The target is a DUF1499 domain-containing protein from Methylococcaceae, possibly just one domain of it.

Target sequence: MTYKPNISAAFICIFFLSFNPSQASEYTSGLIEGKLRKCPDSPNCVSSEALMIAPIKLPDTEPELAWSLLQQVINEQGGEIQEKSADYLLATFTSAIFGFSDDVEARIDLKSKVIHLRSASRVGYYDFGTNRRRLQEIIKIMQLKLYQYREENTHK

Starting nanobody, numbered sequentially along the chain: QVQLAETGGGLVQPGGARTLSCAASESSNRIIAMGWYRQAPGKPRELVAEIFWNGVLIYGDSLKGRFTISRDNAANTVNLQMNNLAPEDTALYYCNAFIVRGKNTPEYWGQGTQVTVSS

Predicted structure:
Amino acid sequence: MTYKPNISAAFICIFFLSFNPSQASEYTSGLIEGKLRKCPDSPNCVSSEALMIAPIKLPDTEPELAWSLLQQVINEQGGEIQEKSADYLLATFTSAIFGFSDDVEARIDLKSKVIHLRSASRVGYYDFGTNRRRLQEIIKIMQLKLYQYREENTHK
Amino acid sequence: QVQLAETGGGLVQPGGARTLSCAASESSNRIIAMGWYRQAPGKPRELVAEIFWNGVLIYGDSLKGRFTISRDNAANTVNLQMNNLAPEDTALYYCNAFIVRGKNTPEYWGQGTQVTVSS
Repeated sequence: MTYKPNISAAFICIFFLSFNPSQASEYTSGLIEGKLRKCPDSPNCVSSEALMIAPIKLPDTEPELAWSLLQQVINEQGGEIQEKSADYLLATFTSAIFGFSDDVEARIDLKSKVIHLRSASRVGYYDFGTNRRRLQEIIKIMQLKLYQYREENTHK
Repeated sequence: QVQLAETGGGLVQPGGARTLSCAASESSNRIIAMGWYRQAPGKPRELVAEIFWNGVLIYGDSLKGRFTISRDNAANTVNLQMNNLAPEDTALYYCNAFIVRGKNTPEYWGQGTQVTVSS
């Protein structure tokens, strides 16, 4: 009886498929219980969830406009959007000089009518205010764009 | 011709407090943001605090929660309450505003008011 197929190829494929934890493509949202992650006790993380900085107020009409504007502003500021959904966004900012990466995360909260922001360095401890200044600039640009939107819509 | 009039500067002892005020000659419904910057000798100008048309606040990095900005829209005035002042807070404090002019939002500056914390 010499025709027993070698089953190892089929079982090998099954074993590879069964043991691919990297194929858990469910990207864990950066949201924990619907909120952005807490900052560690380090100066290189700033979050509006903890009131370290003000969140962005949504306009009364078409609040989703603020969400699309934020994505545009992040790109214009040199961020690279890595993940986005209807209510969560992750972008990276990479230093050209040293290659360090900071992550900007955002969530839109339609009930509270705000966008919450978090900016944090991936490594190190001191950021010399970089994460706070990044969020301040993003917030400032958003405030200017949202003002212009309101003006355009009050004149129909 | 937008005028930004600063008041409230002067000498103060370490640990003391002071309120700066800035009045704008422009109607508050065209003012997108008002705030304060400061410049110590030999240092670049830095953000102290800013308040936006919809009440959003931004504070500079080095203030450690000692300063509070508020706005009185009826008077087109922004106030900066400074507490627990230290010699490193010695600077020329400038009022700043962003005001809509058609498609543009130019930036306006006051002449500055000196705050000196005696060492």

Every structure and binding outcome here is a computed prediction, and nothing has been measured.

## Mutant 1: positions 29 and 32

We begin in the nanobody's CDR1, with valine in place of Asn29 and methionine in place of Ile32. Asn29 makes a backbone hydrogen bond to the target's Tyr147, and Ile32 rests against the target's Leu144 and Tyr147. For this mutant, binding probably persists unchanged, so the starting design remains the current lead.

Val29 loses touch with the target, while Met32 keeps both hydrophobic partners. The binder's Arg30 gains a salt bridge to Glu151, but its Trp53 loses a hydrogen bond, and these changes may cancel.

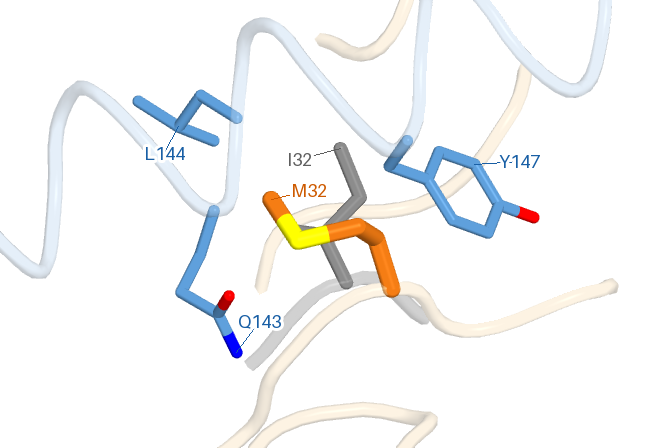
Methionine in place of Ile32 beside Gln143, Leu144 and Tyr147, with the old side chain gray, the new one orange and target residues blue. Here and below, any dashes link polar atoms that lie close in one sampled model; only those that persist from model to model count as bonds in the text.

## Mutant 2: positions 55 and 59

In CDR2, we put tryptophan in place of Gly55 and asparagine in place of Tyr59. Gly55 has no lasting contact, while Tyr59 makes a backbone hydrogen bond to the target's Gln136. This pair probably binds far more loosely than the current lead.

The mutant cannot be placed reliably on the target. Replacing a flexible glycine with so large a residue might distort the loop, but either mutation could be responsible.

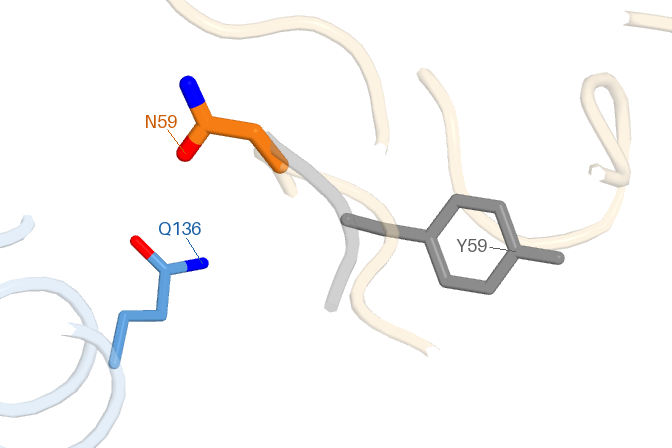
Asparagine in place of Tyr59 near the target's Gln136, overlaid on the earlier design's pose.

## Mutant 3: position 53

Now take histidine in place of Trp53. This CDR2 tryptophan lies against the target's Leu146, Tyr147 and Arg150 and hydrogen-bonds to the Gln143 backbone. The substitution is predicted to reduce affinity sharply.

No convincing bound arrangement emerges. Histidine's smaller, more polar ring probably covers too little of this stretch of helix.

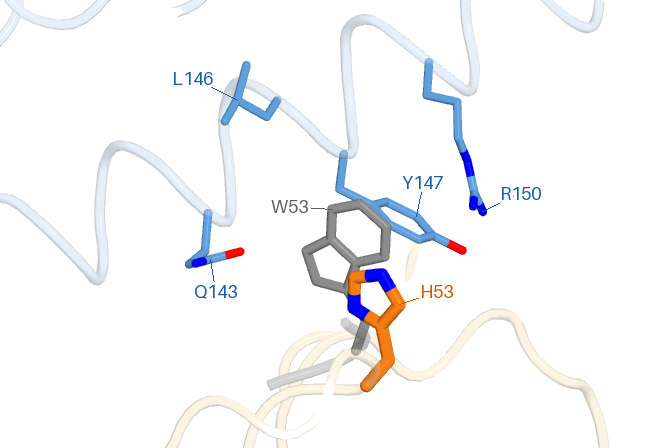
Histidine in place of Trp53, with the target's Gln143, Leu146, Tyr147 and Arg150.

## Mutant 4: positions 54 and 56

Next come glutamate in place of Asn54 and tryptophan in place of Val56. Both original CDR2 residues engage the target's Lys57 and Gln143, the asparagine through hydrogen bonds and the valine through packing. In the prediction, this mutant looks like a much worse binder than the current lead.

Its position on the target is uncertain. Two larger side chains may crowd the space between the target's loop and helix.

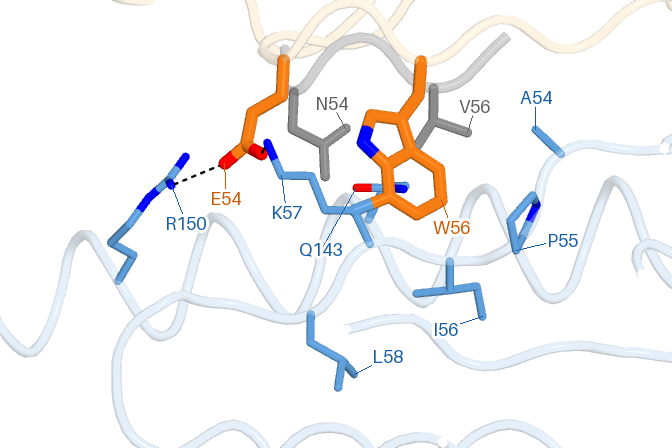
Glutamate in place of Asn54 and tryptophan in place of Val56, near the target's Lys57 and Gln143.

## Mutant 5: positions 98 and 100

Moving to CDR3, we have aspartate in place of Phe98 and tyrosine in place of Val100. Phe98 leans on the target's Lys140, and Val100 on its Tyr147. The predicted effect on binding is strongly favorable, and this becomes the current lead.

Asp98 forms a salt bridge with Lys140 and touches Leu144, while the binder's Glu107 also pairs with that lysine. Tyr100 spreads across the target's Tyr147, Gln148 and Glu151. Charge pairing and broader coverage could both contribute, and we cannot separate them.

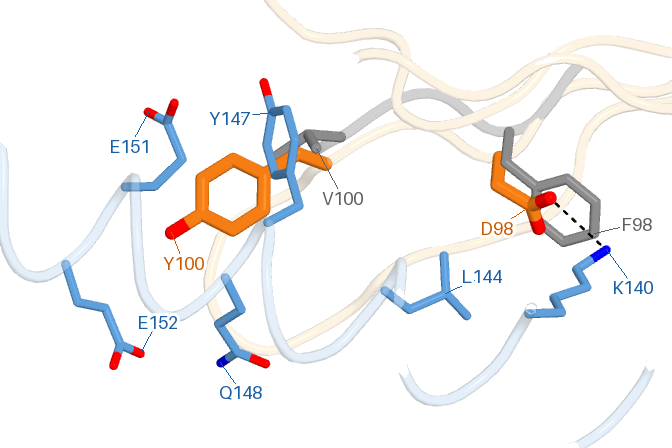
Aspartate in place of Phe98 and tyrosine in place of Val100, with the target's Lys140, Leu144, Tyr147, Gln148 and Glu151.

## Mutant 6: positions 30 and 57

Here we put tyrosine in place of both Arg30 in CDR1 and Leu57 in CDR2. The old residues only graze the target, at Tyr147 and Ala54 respectively. Binding probably stays as it is, and we keep the current lead.

The tyrosines make the same glancing contacts, so their rings apparently find little surface to bury.

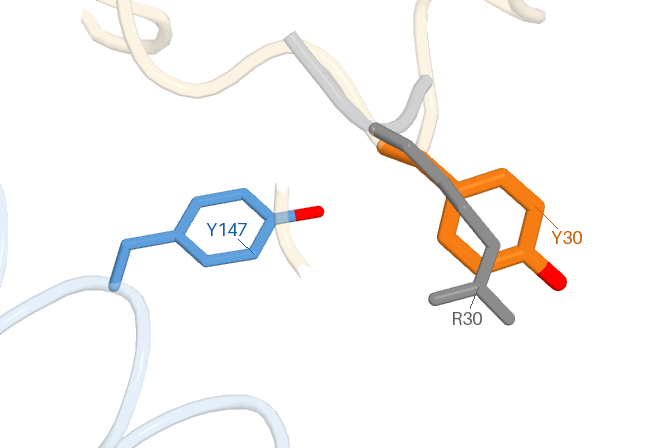
Tyrosine in place of Arg30 near the target's Tyr147.

## Mutant 7: positions 52 and 55

Consider tryptophan in place of Phe52 and proline in place of Gly55, both in CDR2. Phe52 sits against the target's Lys140 and Gln143, while Gly55 has no regular partner. This combination is probably much looser than the current lead.

No trustworthy complex is predicted. The larger ring may not fit, or proline may restrict the turn. Both mutants that replace Gly55 fare badly, although each carries a second mutation.

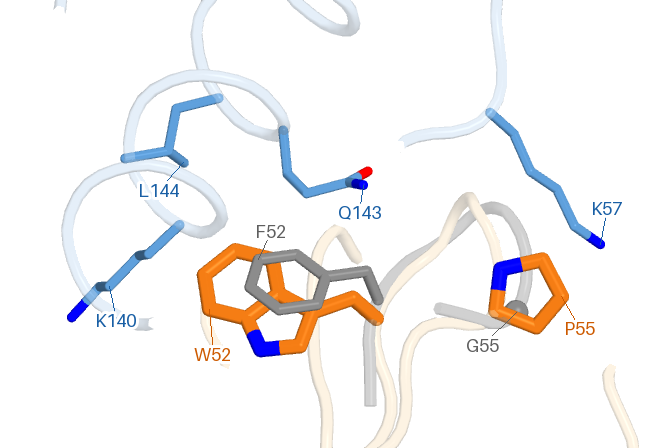
Tryptophan in place of Phe52 and proline in place of Gly55, with the target's Lys57, Lys140, Gln143 and Leu144.

## Mutant 8: position 98

Back in CDR3, we try histidine in place of Asp98, which has a salt bridge to the target's Lys140 and a contact with Leu144. The substitution is predicted to enhance affinity, giving us a new current lead.

His98 hydrogen-bonds to Lys140 and packs against both target residues, and the binder's Asn54 and Ile58 gain contacts too. So a negative charge is not required here. A polar ring probably suits lysine because it can meet both the amino group and the hydrocarbon stem.

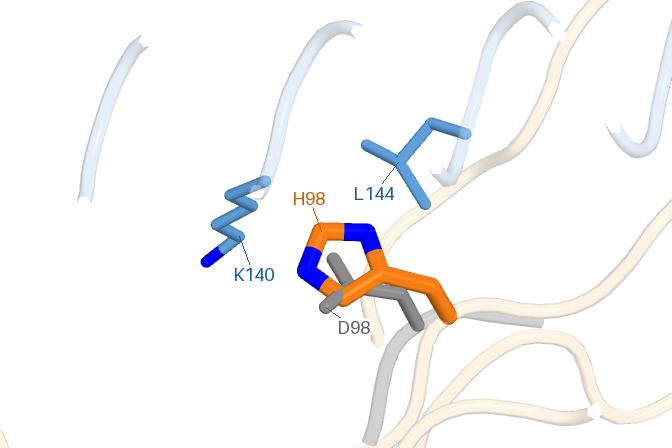
Histidine in place of Asp98 beside the target's Lys140 and Leu144.

## Mutant 9: positions 32 and 105

Now we have valine in place of Ile32 and, in CDR3, isoleucine in place of Thr105. Ile32 contacts the target's Leu144 and Tyr147, while Thr105 just brushes Leu144 and Gln148. This mutant looks like a better binder in the prediction, and we carry both mutations forward.

Val32 keeps its partners, and Ile105 settles against the same two. Fuller hydrophobic coverage may outweigh the loss of a backbone hydrogen bond from the binder's Lys103 to Gln148.

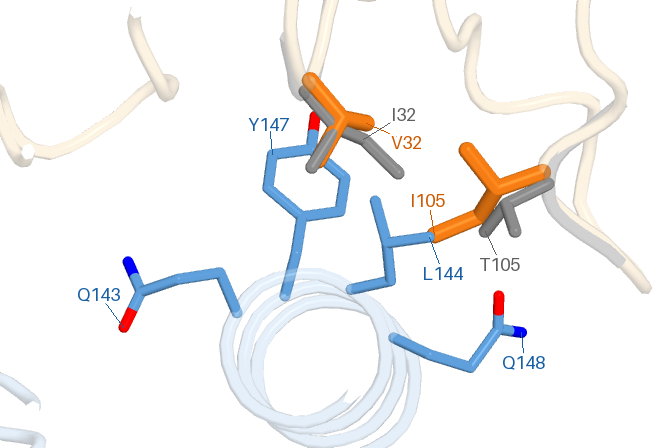
Valine in place of Ile32 and isoleucine in place of Thr105, with the target's Leu144, Tyr147 and Gln148.

## Mutant 10: positions 32 and 103

Next is isoleucine in place of Val32, with serine in place of Lys103 in CDR3. Val32 rests on the target's Leu144 and Tyr147, and Lys103 scarcely reaches its Gln148. The predicted effect on binding is detrimental, so the current lead stays.

Both new residues make much the same contacts as the old ones. The binder's Gly102 loses a backbone hydrogen bond to Gln148, hinting at a shifted loop, but we cannot say which mutation causes it.

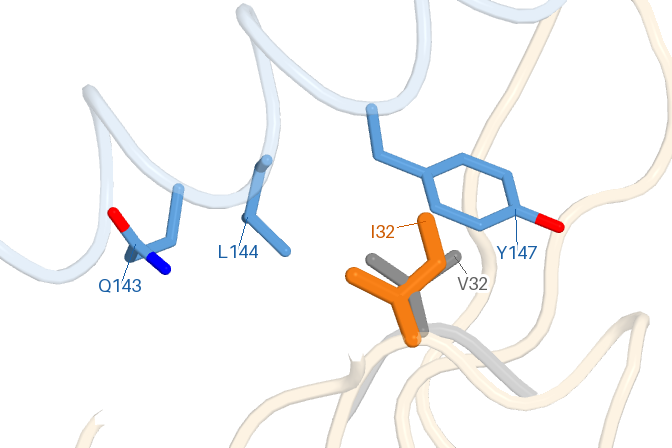
Isoleucine in place of Val32 beside the target's Gln143, Leu144 and Tyr147.

## Mutant 11: positions 54 and 56

In CDR2, we put serine in place of Asn54 and asparagine in place of Val56. Asn54 hydrogen-bonds to the target's Lys57 and Gln143, and Val56 packs against them. For this mutant, binding probably improves, and it becomes the current lead.

Ser54 keeps a bond to Gln143 and touches the target's Pro59. Asn56 retains the packing and adds hydrogen bonds to Gln143 and the backbone of the target's Pro55 and Lys57. The binder's Trp53 also reaches Pro59 and gains another bond to Gln143. Compact polar side chains seem to tie loop and helix together without crowding them.

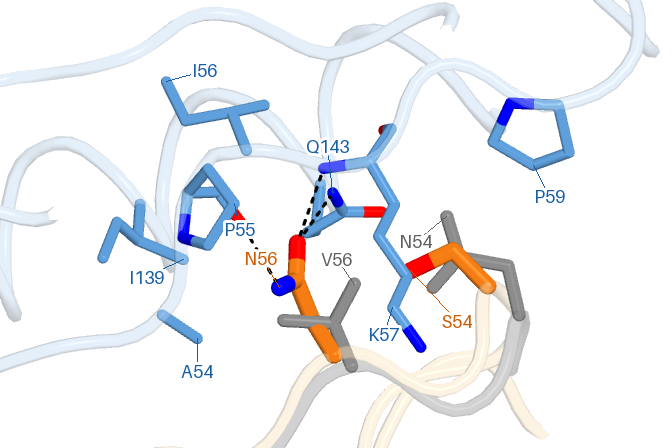
Serine in place of Asn54 and asparagine in place of Val56, with the target's Pro55, Lys57, Pro59 and Gln143.

## Mutant 12: positions 53 and 58

Take glutamate in place of Trp53 and tryptophan in place of Ile58. Trp53 now spans the target's Pro59, Gln143, Leu146, Tyr147 and Arg150, while Ile58, also in CDR2, lies on Gln136 and Ile139. This pair probably binds far more loosely than the current lead.

Glu53 forms a salt bridge with Arg150 but otherwise keeps only Tyr147. Trp58 adds Lys140 to its contacts, while the binder's Ser54 and Asn56 lose part of their hold on the target's loop. The salt bridge seems poor compensation for the lost ring, though Trp58 may share the blame.

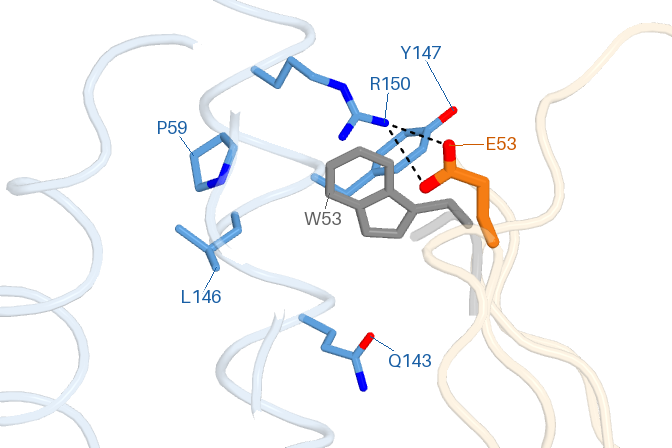
Glutamate in place of Trp53, with the target's Pro59, Gln143, Leu146, Tyr147 and Arg150.

## Mutant 13: positions 29 and 58

Here are tyrosine in place of Asn29 and valine in place of Ile58. Asn29 now only skims the target's Tyr147, and Ile58 contacts its Gln136 and Ile139. The substitutions are predicted to be neutral for affinity, and the current lead stands.

Tyr29 finds no stable partner, and the binder's Asp61 loses a salt bridge to Arg133. Val58 keeps both contacts, suggesting that a smaller branched side chain suffices.

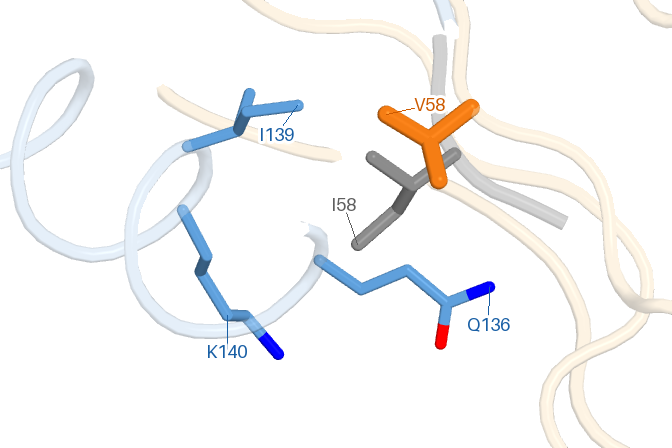
Valine in place of Ile58 beside the target's Gln136, Ile139 and Lys140.

## Mutant 14: positions 32 and 50

Now consider lysine in place of Val32 and tyrosine in place of Glu50. Val32 covers the target's Leu144 and Tyr147, while Glu50, in CDR2, forms a salt bridge with its Lys140. As modelled, this mutant looks like a far worse binder than the current lead.

It has no dependable placement on the target. One mutation puts a charge on a hydrophobic patch and the other removes a charge partner, so either could explain the result.

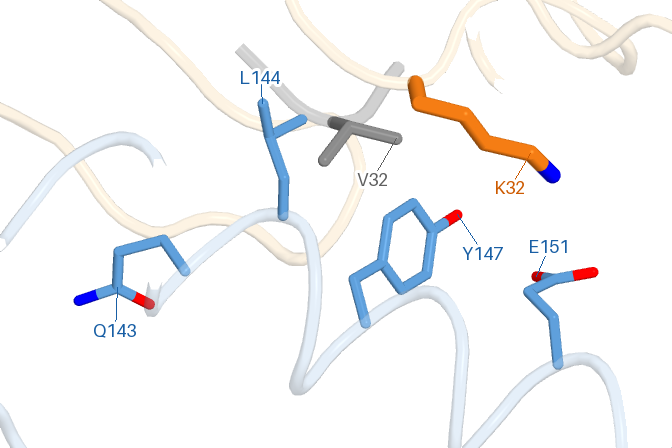
Lysine in place of Val32, with the target's Gln143, Leu144, Tyr147 and Glu151.

## Mutant 15: positions 30 and 54

We put tyrosine in place of Arg30 and glycine in place of Ser54. In the current lead, Arg30 pairs with the target's Glu151, and Ser54 touches Pro59 and bonds to Gln143. The predicted effect on binding is neutral, so neither mutation is kept.

Tyr30 gives up the salt bridge and merely grazes Tyr147. Gly54 bonds to Gln143 through its backbone, and the binder's Gly55 gains a backbone bond to Lys57. These may offset the lost contacts, which include some made by Trp53 and Ile58.

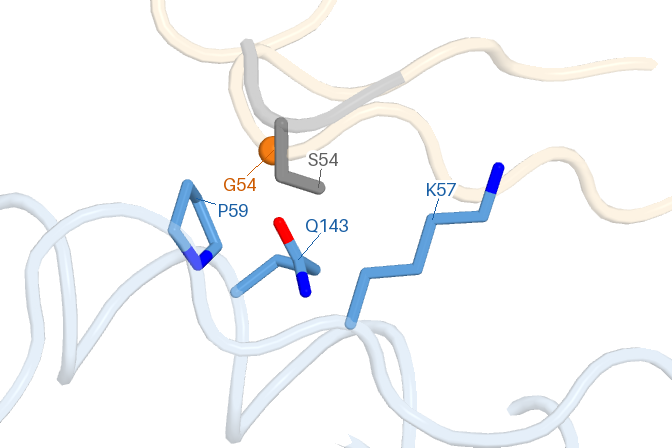
Glycine in place of Ser54, with the target's Lys57, Pro59 and Gln143.

## Mutant 16: positions 53 and 57

Here we have tyrosine in place of Trp53 and glutamate in place of Leu57. Trp53 reaches from the target's Pro59 across the helix from Gln143 to Arg150, while Leu57 hardly meets its Ala54. This pair is probably indistinguishable from the current lead, which we retain.

Tyr53 packs only against Gln143 and Tyr147, and Glu57 makes no sustained contact. Set beside the histidine and glutamate mutants, this suggests that a large aromatic ring over those two target residues matters more than tryptophan's full reach.

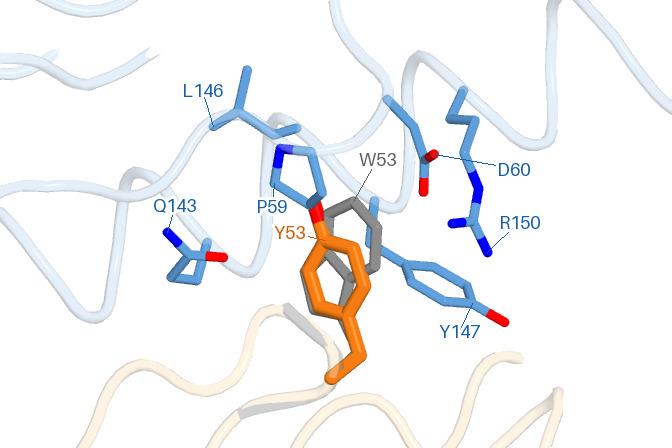
Tyrosine in place of Trp53, with the target's Pro59, Gln143, Leu146, Tyr147 and Arg150.

The best design overall is mutant 11, predicted to bind far better than the start, with a confidently modelled interface. It carries Val32, Ser54, Asn56, His98, Tyr100 and Ile105.

Final sequence: QVQLAETGGGLVQPGGARTLSCAASESSNRIVAMGWYRQAPGKPRELVAEIFWSGNLIYGDSLKGRFTISRDNAANTVNLQMNNLAPEDTALYYCNAHIYRGKNIPEYWGQGTQVTVSS

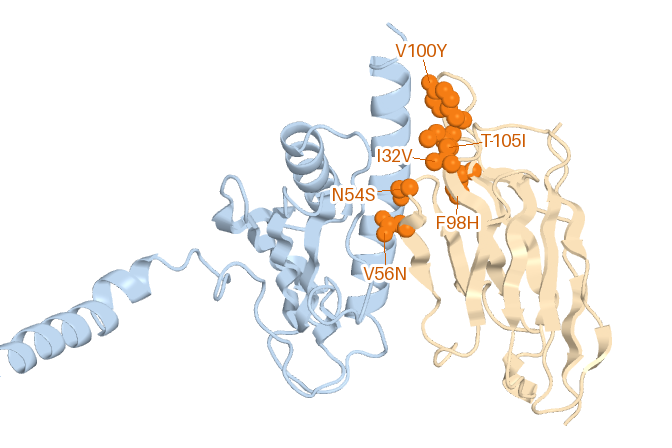
The whole final complex, with the target pale blue, the binder pale orange and the side chains that differ from the start as orange spheres.

So what does this target want? The predictions favor covering its helix around Gln143, Leu144 and Tyr147, using tryptophan or tyrosine at binder position 53, valine at 32, tyrosine at 100 and isoleucine at 105. They favor surrounding the target's Lys140 with the binder's Phe52, an acidic Glu50 and a polar ring at 98. Toward the target's loop, they favor a small residue at binder position 54 and asparagine at 56, while isoleucine or valine at 58 suits the target's Ile139.

Binder positions 29, 30 and 57 appear tolerant. The clearest thing to avoid is histidine at 53. Judging from paired mutations, the predictions also caution against glutamate there, lysine at 32, extra bulk at 52, 54 or 56, and replacing Glu50 or Gly55.